Target, a HicB-like antitoxin domain protein from Chroococcales: MPTLPIFFFNMITYIATIHKDKDSDYGVQFYDFPGCISAGESIEEAKMMAKEALIGHINLMVTDGDVIPTPSTLESILKDKDYQDAVAFTTVEISEAILTNENLYVKNM

Starting binder, a nanobody numbered sequentially along its chain: EVKLVESGGGLVQPGGSLRLSCAASGSGSGLFLMGWYRQTPGKQRDLVADINIFGSTRYGDSVKGRFTISRDNTKNTVYLQMNSLKPEDTAVYYCYGLDIIANEYWGQGTQVTVSS

The two are predicted to dock like this:
């Protein structure tokens, strides 16, 4: 099984934007996934919950047969005025296998 | 690796003004977000104000209209102009920063005391 390391390193990185309402938790949005949101009471919690939210959102999209978008760059997100009120950004890495689960997709057909 | 150094705290009479400064130094000192939190005894730290590199600001409800945050990106420094100070503004004021990938940085805090 000498080729498994290459498959293991096939990761795709999406960017989460972090926002904070006054007196509230940190809110997280994904530029490439409208409606994929999460929250956390701290920056560390917000980062963790963002990964869980993205994985769940992508699983539903794959199940529905939706096209998974390619990641936007941080540079392009920073030029979008709707996101210039962010307090920070974080990256979320996901395995390419979750995006292209052909065995699961074939089984469910 | 980033250090935040506050200055400008002290004792002031009600209705008075103070100006806080916080300079970021060290490698990577161009922070995306800089601002101020304050803590009174028996309470959690509350947002006072913050400002990102685009000039987008947030203010706590209790300070809106009285405090003004600004930053000088060339000096990596944030300023808090505090006007019309009230006894309720008495607290330790902490400089706060986030780099663009959300690493947190805190200053050691400076005491502001507003008393008659």
């Amino acid at each position: 099984m000498p080729t498994l390391p290459i498959f293991f390193f096939n990761m795709i990185t999406y960017i989460a934007t972090i926002h904070k309402d006054k007196d509230s938790d940190y809110g997280v949005q994904f530029y490439d996934f409208p409606g994929c949101i999460s929250a956390g009471e701290s920056i560390e919690e917000a980062k963790m919950m963002a990964k869980e939210a993205l994985i769940g959102h992508i699983n539903l999209m794959v199940t529905d047969g939706d096209v998974i978008p390619t990641p936007s760059t941080l540079e392009s997100i920073l030029k979008d005025k709707d996101y210039q009120d962010a307090v920070a950004f974080t990256t979320v890495e996901i395995s390419e296998a979750i995006l292209t689960n052909e065995n699961l997709y074939v089984k469910n057909m | 690796e980033v250090k935040l150094v506050e200055s400008g705290g002290g004792l002031v009479q009600p209705g008075g003004s103070l100006r806080l400064s916080c300079a970021a130094s060290g490698s990577g000192s161009g922070l995306f977000l800089m601002g101020w939190y304050r803590q009174t005894p028996g309470k959690q730290r509350d947002l006072v104000a913050d400002i990102n590199i685009f000039g987008s600001t947030r203010y706590g409800d209790s300070v809106k209209g009285r405090f003004t945050i600004s930053r000088d990106n060339t000096k990596n420094t944030v300023y808090l102009q505090m006007n019309s100070l009230k006894p309720e503004d008495t607290a330790v004021y902490y400089c706060y920063g986030l780099d663009i990938i959300a690493n947190e940085y805190w200053g050691q805090g400076t005491q502001v005391t507003v008393s008659s």

The site centres on a target strand carrying Val87, Ala88 and Phe89. Around it lie the Gln84–Ala86 loop, Lys20 on another strand, and the helix residues Ile43, Lys47, Leu74 and Leu78. All structures and binding effects here come from prediction, not laboratory testing. Each round alters the template, meaning the best binder so far.

## Round 1: CDR3

Is the binder worse than the template after Ile100→Phe and Ile101→Asp?

Result: Yes, predicted binding is far worse, with no reliable pose. Ile100 packs against target Leu74 and Phe89 and makes a backbone hydrogen bond with Phe89, while Ile101 only grazes the target. Either added bulk or new charge could be responsible.

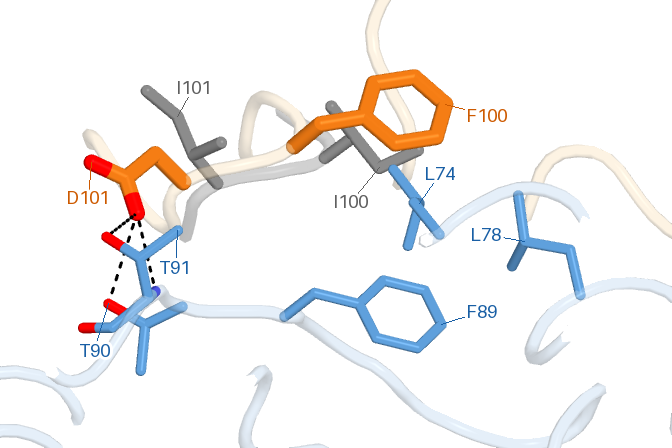
Ile100→Phe and Ile101→Asp near target Leu74 and Phe89, with old side chains gray, new ones orange and target residues blue. Dashes in these pictures mark polar contacts in a single prediction; the text counts only contacts that most of the models share.

## Round 2: CDR3

How does Leu98→Arg affect binding?

Result: The prediction is strongly unfavourable. Leu98 rests on target Ile43 and Val87, and arginine gives no trustworthy pose, probably because this greasy patch cannot accommodate a charge.

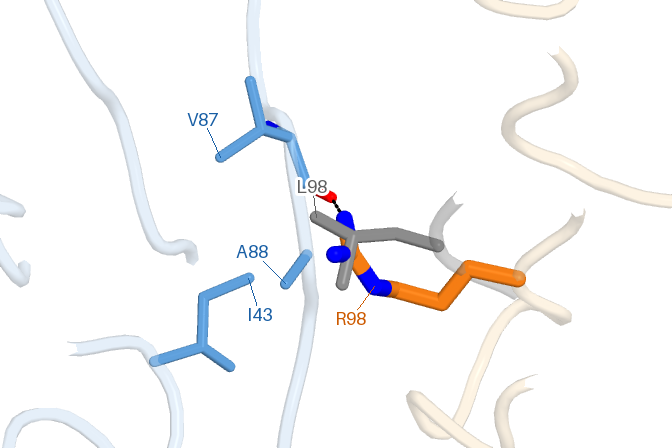
Leu98→Arg near target Ile43, Val87 and Ala88.

## Round 3: CDR3

Would the Asn103→Asp variant outcompete the template?

Result: No, it is expected to lose. Asn103 just brushes target Lys47. Although aspartate might seem a natural partner for lysine, the pose becomes uncertain, and the contacts do not explain why.

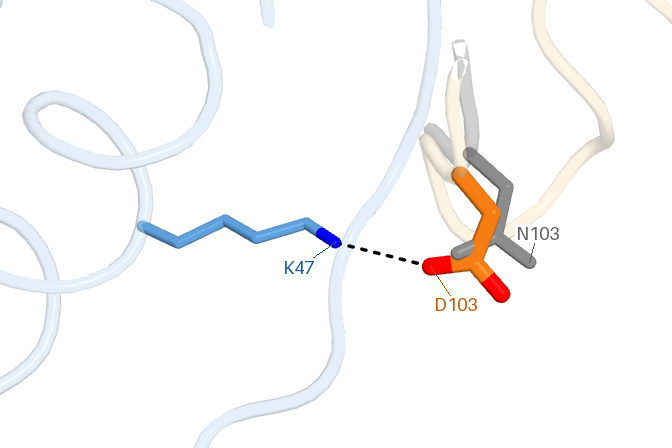
Asn103→Asp near target Lys47.

## Round 4: CDR2

How does Ser56→Leu fare against the template?

Result: It fares worse in the model, without a dependable pose. Ser56 sits against target Asp85, a charged loop residue that may suit a small polar neighbour better than a hydrocarbon.

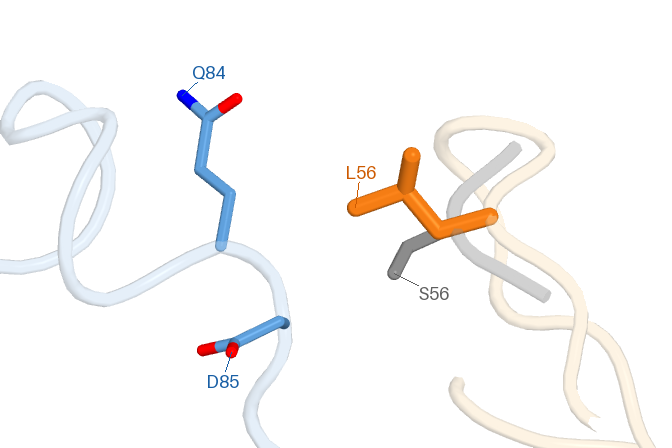
Ser56→Leu beside target Gln84 and Asp85.

## Round 5: CDR3

Does binding get worse or better with Ile101→Tyr?

Result: Better, by prediction, and this variant becomes the template. Isoleucine only skims target Lys47 and Phe89. Tyrosine packs against target Leu74 and Thr91, and its backbone hydrogen-bonds to Lys47. The ring likely covers surface that isoleucine cannot reach.

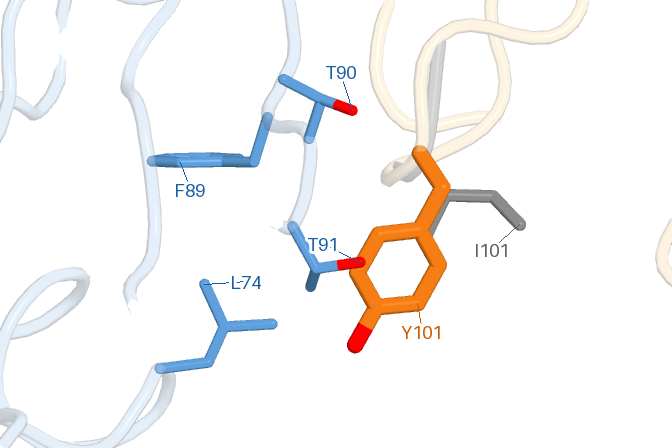
Ile101→Tyr near target Leu74, Phe89 and Thr91.

## Round 6: CDR3

Is the binder worse after Asp99→Phe and Tyr101→Asp?

Result: Yes, modelled binding is much worse, and no clear pose emerges. Asp99 hardly meets target Ala88, whereas Tyr101 covers target Leu74 and Thr91. Losing that ring is a plausible cause, but the substitutions cannot be separated.

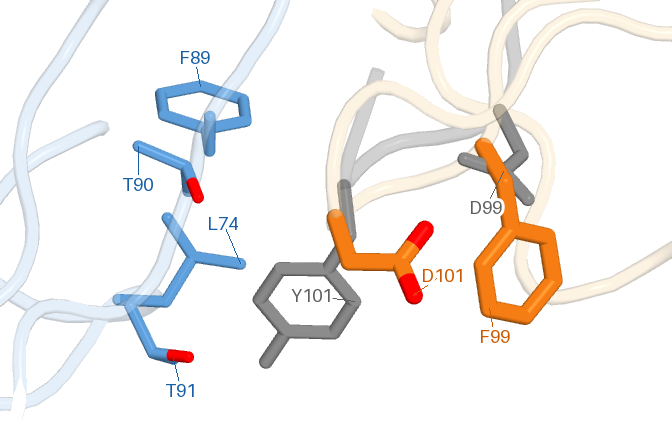
Asp99→Phe and Tyr101→Asp near target Leu74, Phe89 and Thr91.

## Round 7: CDR1

What is the effect of Leu33→Ile?

Result: It is computed to be very unfavourable. Leu33 leans on target Val87, and its isomer yields no reliable pose. Both are hydrophobic, so shape may matter: isoleucine branches closer to the backbone.

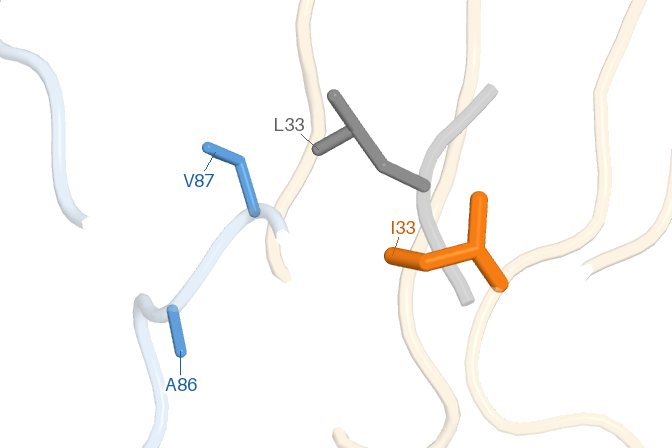
Leu33→Ile beside target Ala86 and Val87.

## Round 8: CDR2

Would Tyr59→Phe outcompete the template?

Result: Plausibly not; they look evenly matched in prediction, and the template stays. Either ring only grazes target Lys22, so the hydroxyl seems to contribute little.

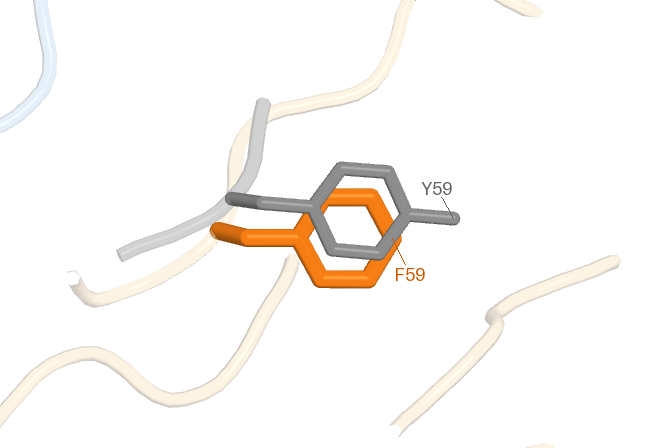
Tyr59→Phe, with no target residue close enough to draw.

## Round 9: CDR2 and CDR3

How does the variant with Asn52→Gly and Leu98→Phe fare?

Result: It is predicted to fare far worse, with an unresolved pose. Glycine removes the side chain that hydrogen-bonds to the backbone of target Gln84 and Ala86. Phenylalanine may also crowd target Ile43 and Val87, so the cause remains ambiguous.

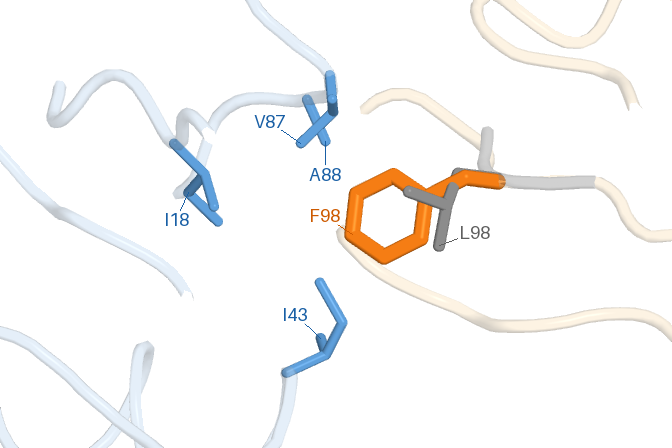
Leu98→Phe, laid onto the template's pose, near target Ile43 and Val87.

## Round 10: CDR2 and CDR3

Does binding get worse or better with Phe54→Met and Asn103→Asp?

Result: Much worse, the model suggests, with no convincing pose. Phe54 lies against target Leu78 and Gln84, where flexible methionine may replace a flat ring poorly. However, Asn103→Asp already hurts alone in round 3, so methionine's share is unclear.

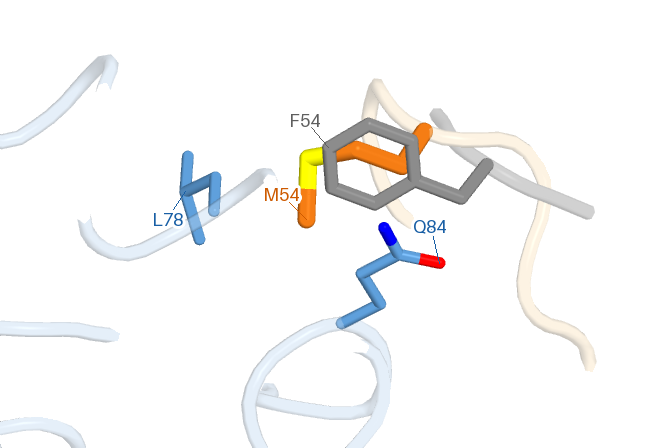
Phe54→Met near target Leu78 and Gln84.

## Round 11: CDR3

Is the binder worse after Glu104→Ile?

Result: Yes, it is expected to bind far worse, and its pose is uncertain. Glu104 packs against target Ile43, which looks like a good neighbour for another isoleucine. That contact does not account for the loss.

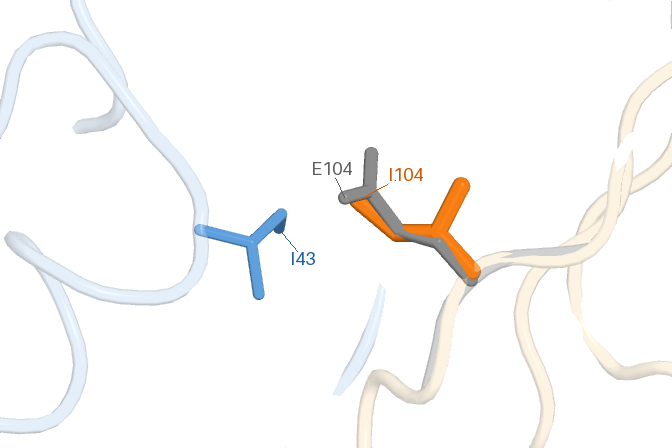
Glu104→Ile, laid onto the template's pose, beside target Ile43.

## Round 12: CDR3

What effect does Ile100→Phe have alone?

Result: Predicted binding suffers badly, leaving no dependable pose. Ile100 nestles among target Leu74, Leu78 and Phe89 while pairing with Phe89's backbone. A ring probably overfills this space, which could also explain round 1.

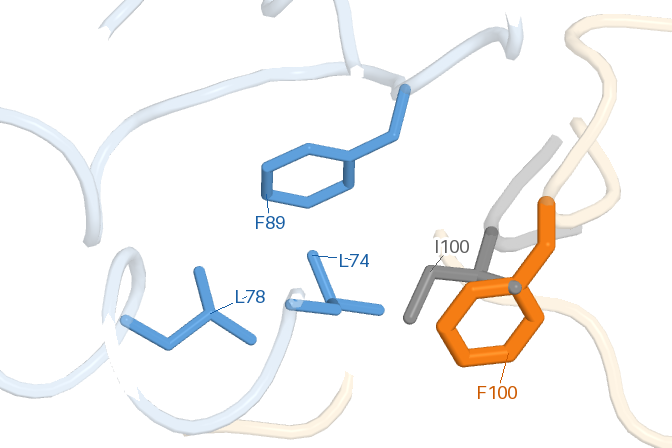
Ile100→Phe among target Leu74, Leu78 and Phe89.

## Round 13: CDR1 and CDR3

Would a variant with Phe32→Tyr and Tyr101→Trp outcompete the template?

Result: Yes, by a wide predicted margin, and it becomes the template. Tyr32 keeps phenylalanine's packing on target Val87, Ala88 and Phe89, and now also touches Ala86 and hydrogen-bonds to its backbone. Trp101 keeps tyrosine's contacts and extends over target Phe89 and Thr90. Both changes plausibly help, though neither is tested alone.

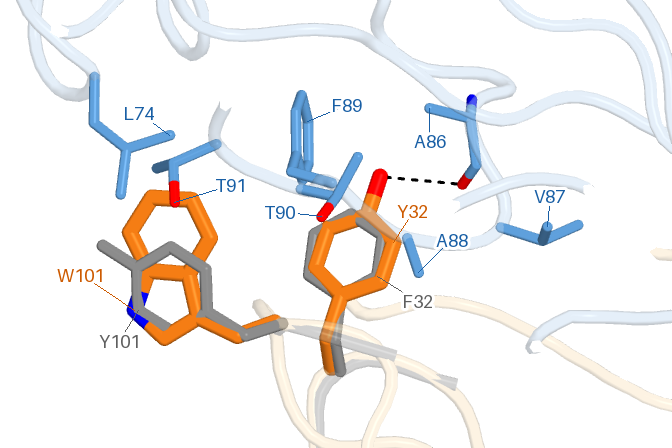
Phe32→Tyr and Tyr101→Trp along target Ala86 to Thr91, with Leu74.

## Round 14: CDR1

How does Tyr32→Asp fare?

Result: It fares far worse in the model, with no credible pose. Short, charged aspartate presumably can neither cover the nonpolar target stretch from Ala86 to Phe89 nor replace tyrosine's hydrogen bond.

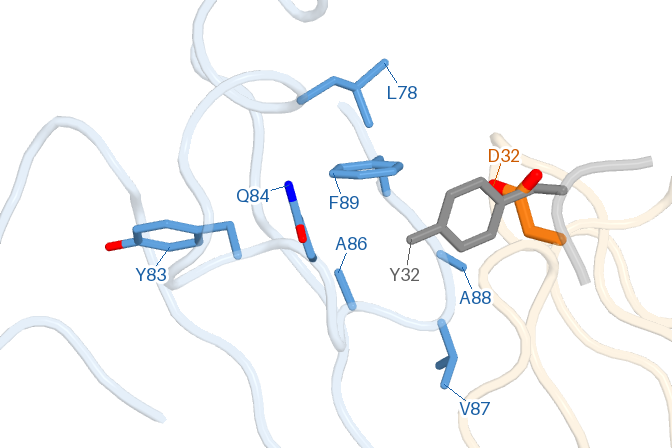
Tyr32→Asp near target Ala86, Val87, Ala88 and Phe89.

## Round 15: CDR2

Does binding get worse or better with Phe54→Tyr?

Result: Much worse, according to the prediction. Both rings pack against target Leu78 and Gln84, so the contacts offer no explanation. The added hydroxyl gains no hydrogen bond to the target and may be awkward to bury.

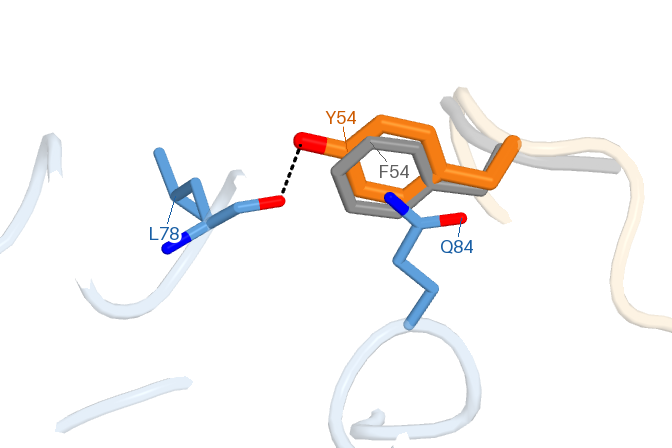
Phe54→Tyr beside target Leu78 and Gln84.

## Round 16: CDR2 and CDR3

Is the binder worse after Tyr59→Glu and Ala102→Tyr?

Result: Yes, computed binding is far worse. Position 59 still only brushes target Lys22. Tyr102 meets target Ile18, Tyr26, Ile43 and Ala88 and hydrogen-bonds to Tyr26, but the pose shifts. The backbone bonds from binder positions 101 and 102 to target Lys47 disappear, as does Arg58's packing on target Lys20. The new ring may displace the binder, although Glu59 could contribute.

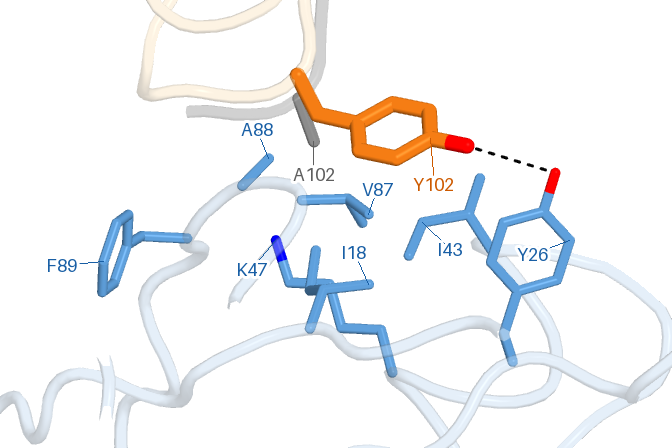
Ala102→Tyr near target Ile18, Tyr26, Ile43 and Lys47.

## Round 17: CDR2

How does Arg58→Asn affect binding?

Result: Favourably: predicted binding improves, and the substitution is kept. Arg58 packs against target Lys20, bringing two positive charges together. Neutral asparagine keeps the packing and likely relieves the repulsion.

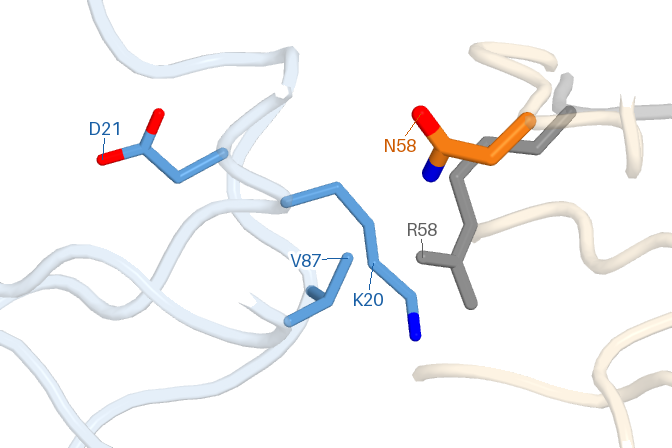
Arg58→Asn near target Lys20, Asp21 and Val87.

## The final design

The best binder overall comes from round 17: EVKLVESGGGLVQPGGSLRLSCAASGSGSGLYLMGWYRQTPGKQRDLVADINIFGSTNYGDSVKGRFTISRDNTKNTVYLQMNSLKPEDTAVYYCYGLDIWANEYWGQGTQVTVSS

It differs from the start by Phe32→Tyr, Arg58→Asn and Ile101→Trp, and is predicted to bind far better, with a confidently modelled interface. Its framework also takes part: Tyr37 hydrogen-bonds to target Lys20 and Tyr26, and Leu47 packs against Lys20.

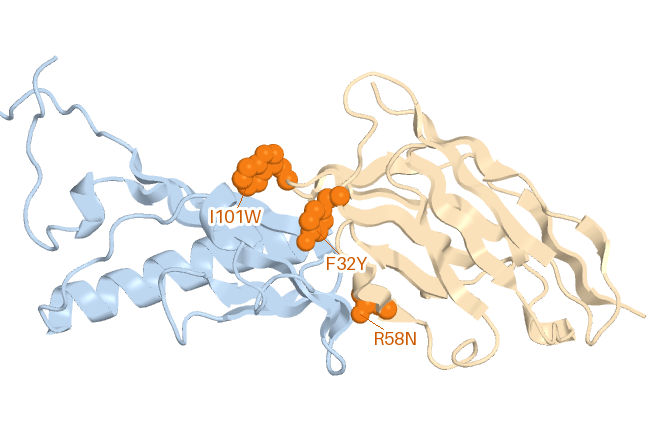
The final complex, with the target pale blue, the binder pale orange and side chains that differ from the start as orange spheres.

## What does this target want?

The predictions favour covering the target's Ala86–Thr91 stretch with aromatic side chains at binder positions 32 and 101, with tyrosine and tryptophan the best pairing tried. They also favour closely fitting nonpolar residues: Leu33 on target Val87, Leu98 on Ile43, Phe54 on Leu78, and Ile100 among Leu74, Leu78 and Phe89.

Among the polar contacts, the favoured design keeps Asn52 bonded to the target loop's backbone, small Ser56 beside target Asp85, and neutral Asn58 beside target Lys20. Small Ala102 bonds through its backbone to target Lys47. Asn103 and Glu104 are best retained, for unclear reasons, while position 59 tolerates phenylalanine.

The predictions argue against placing charge on the nonpolar patch or a positive side chain at position 58. They also warn against assuming that similar residues are interchangeable: isoleucine at 33, tyrosine at 54 and phenylalanine at 100 each carry a large predicted cost.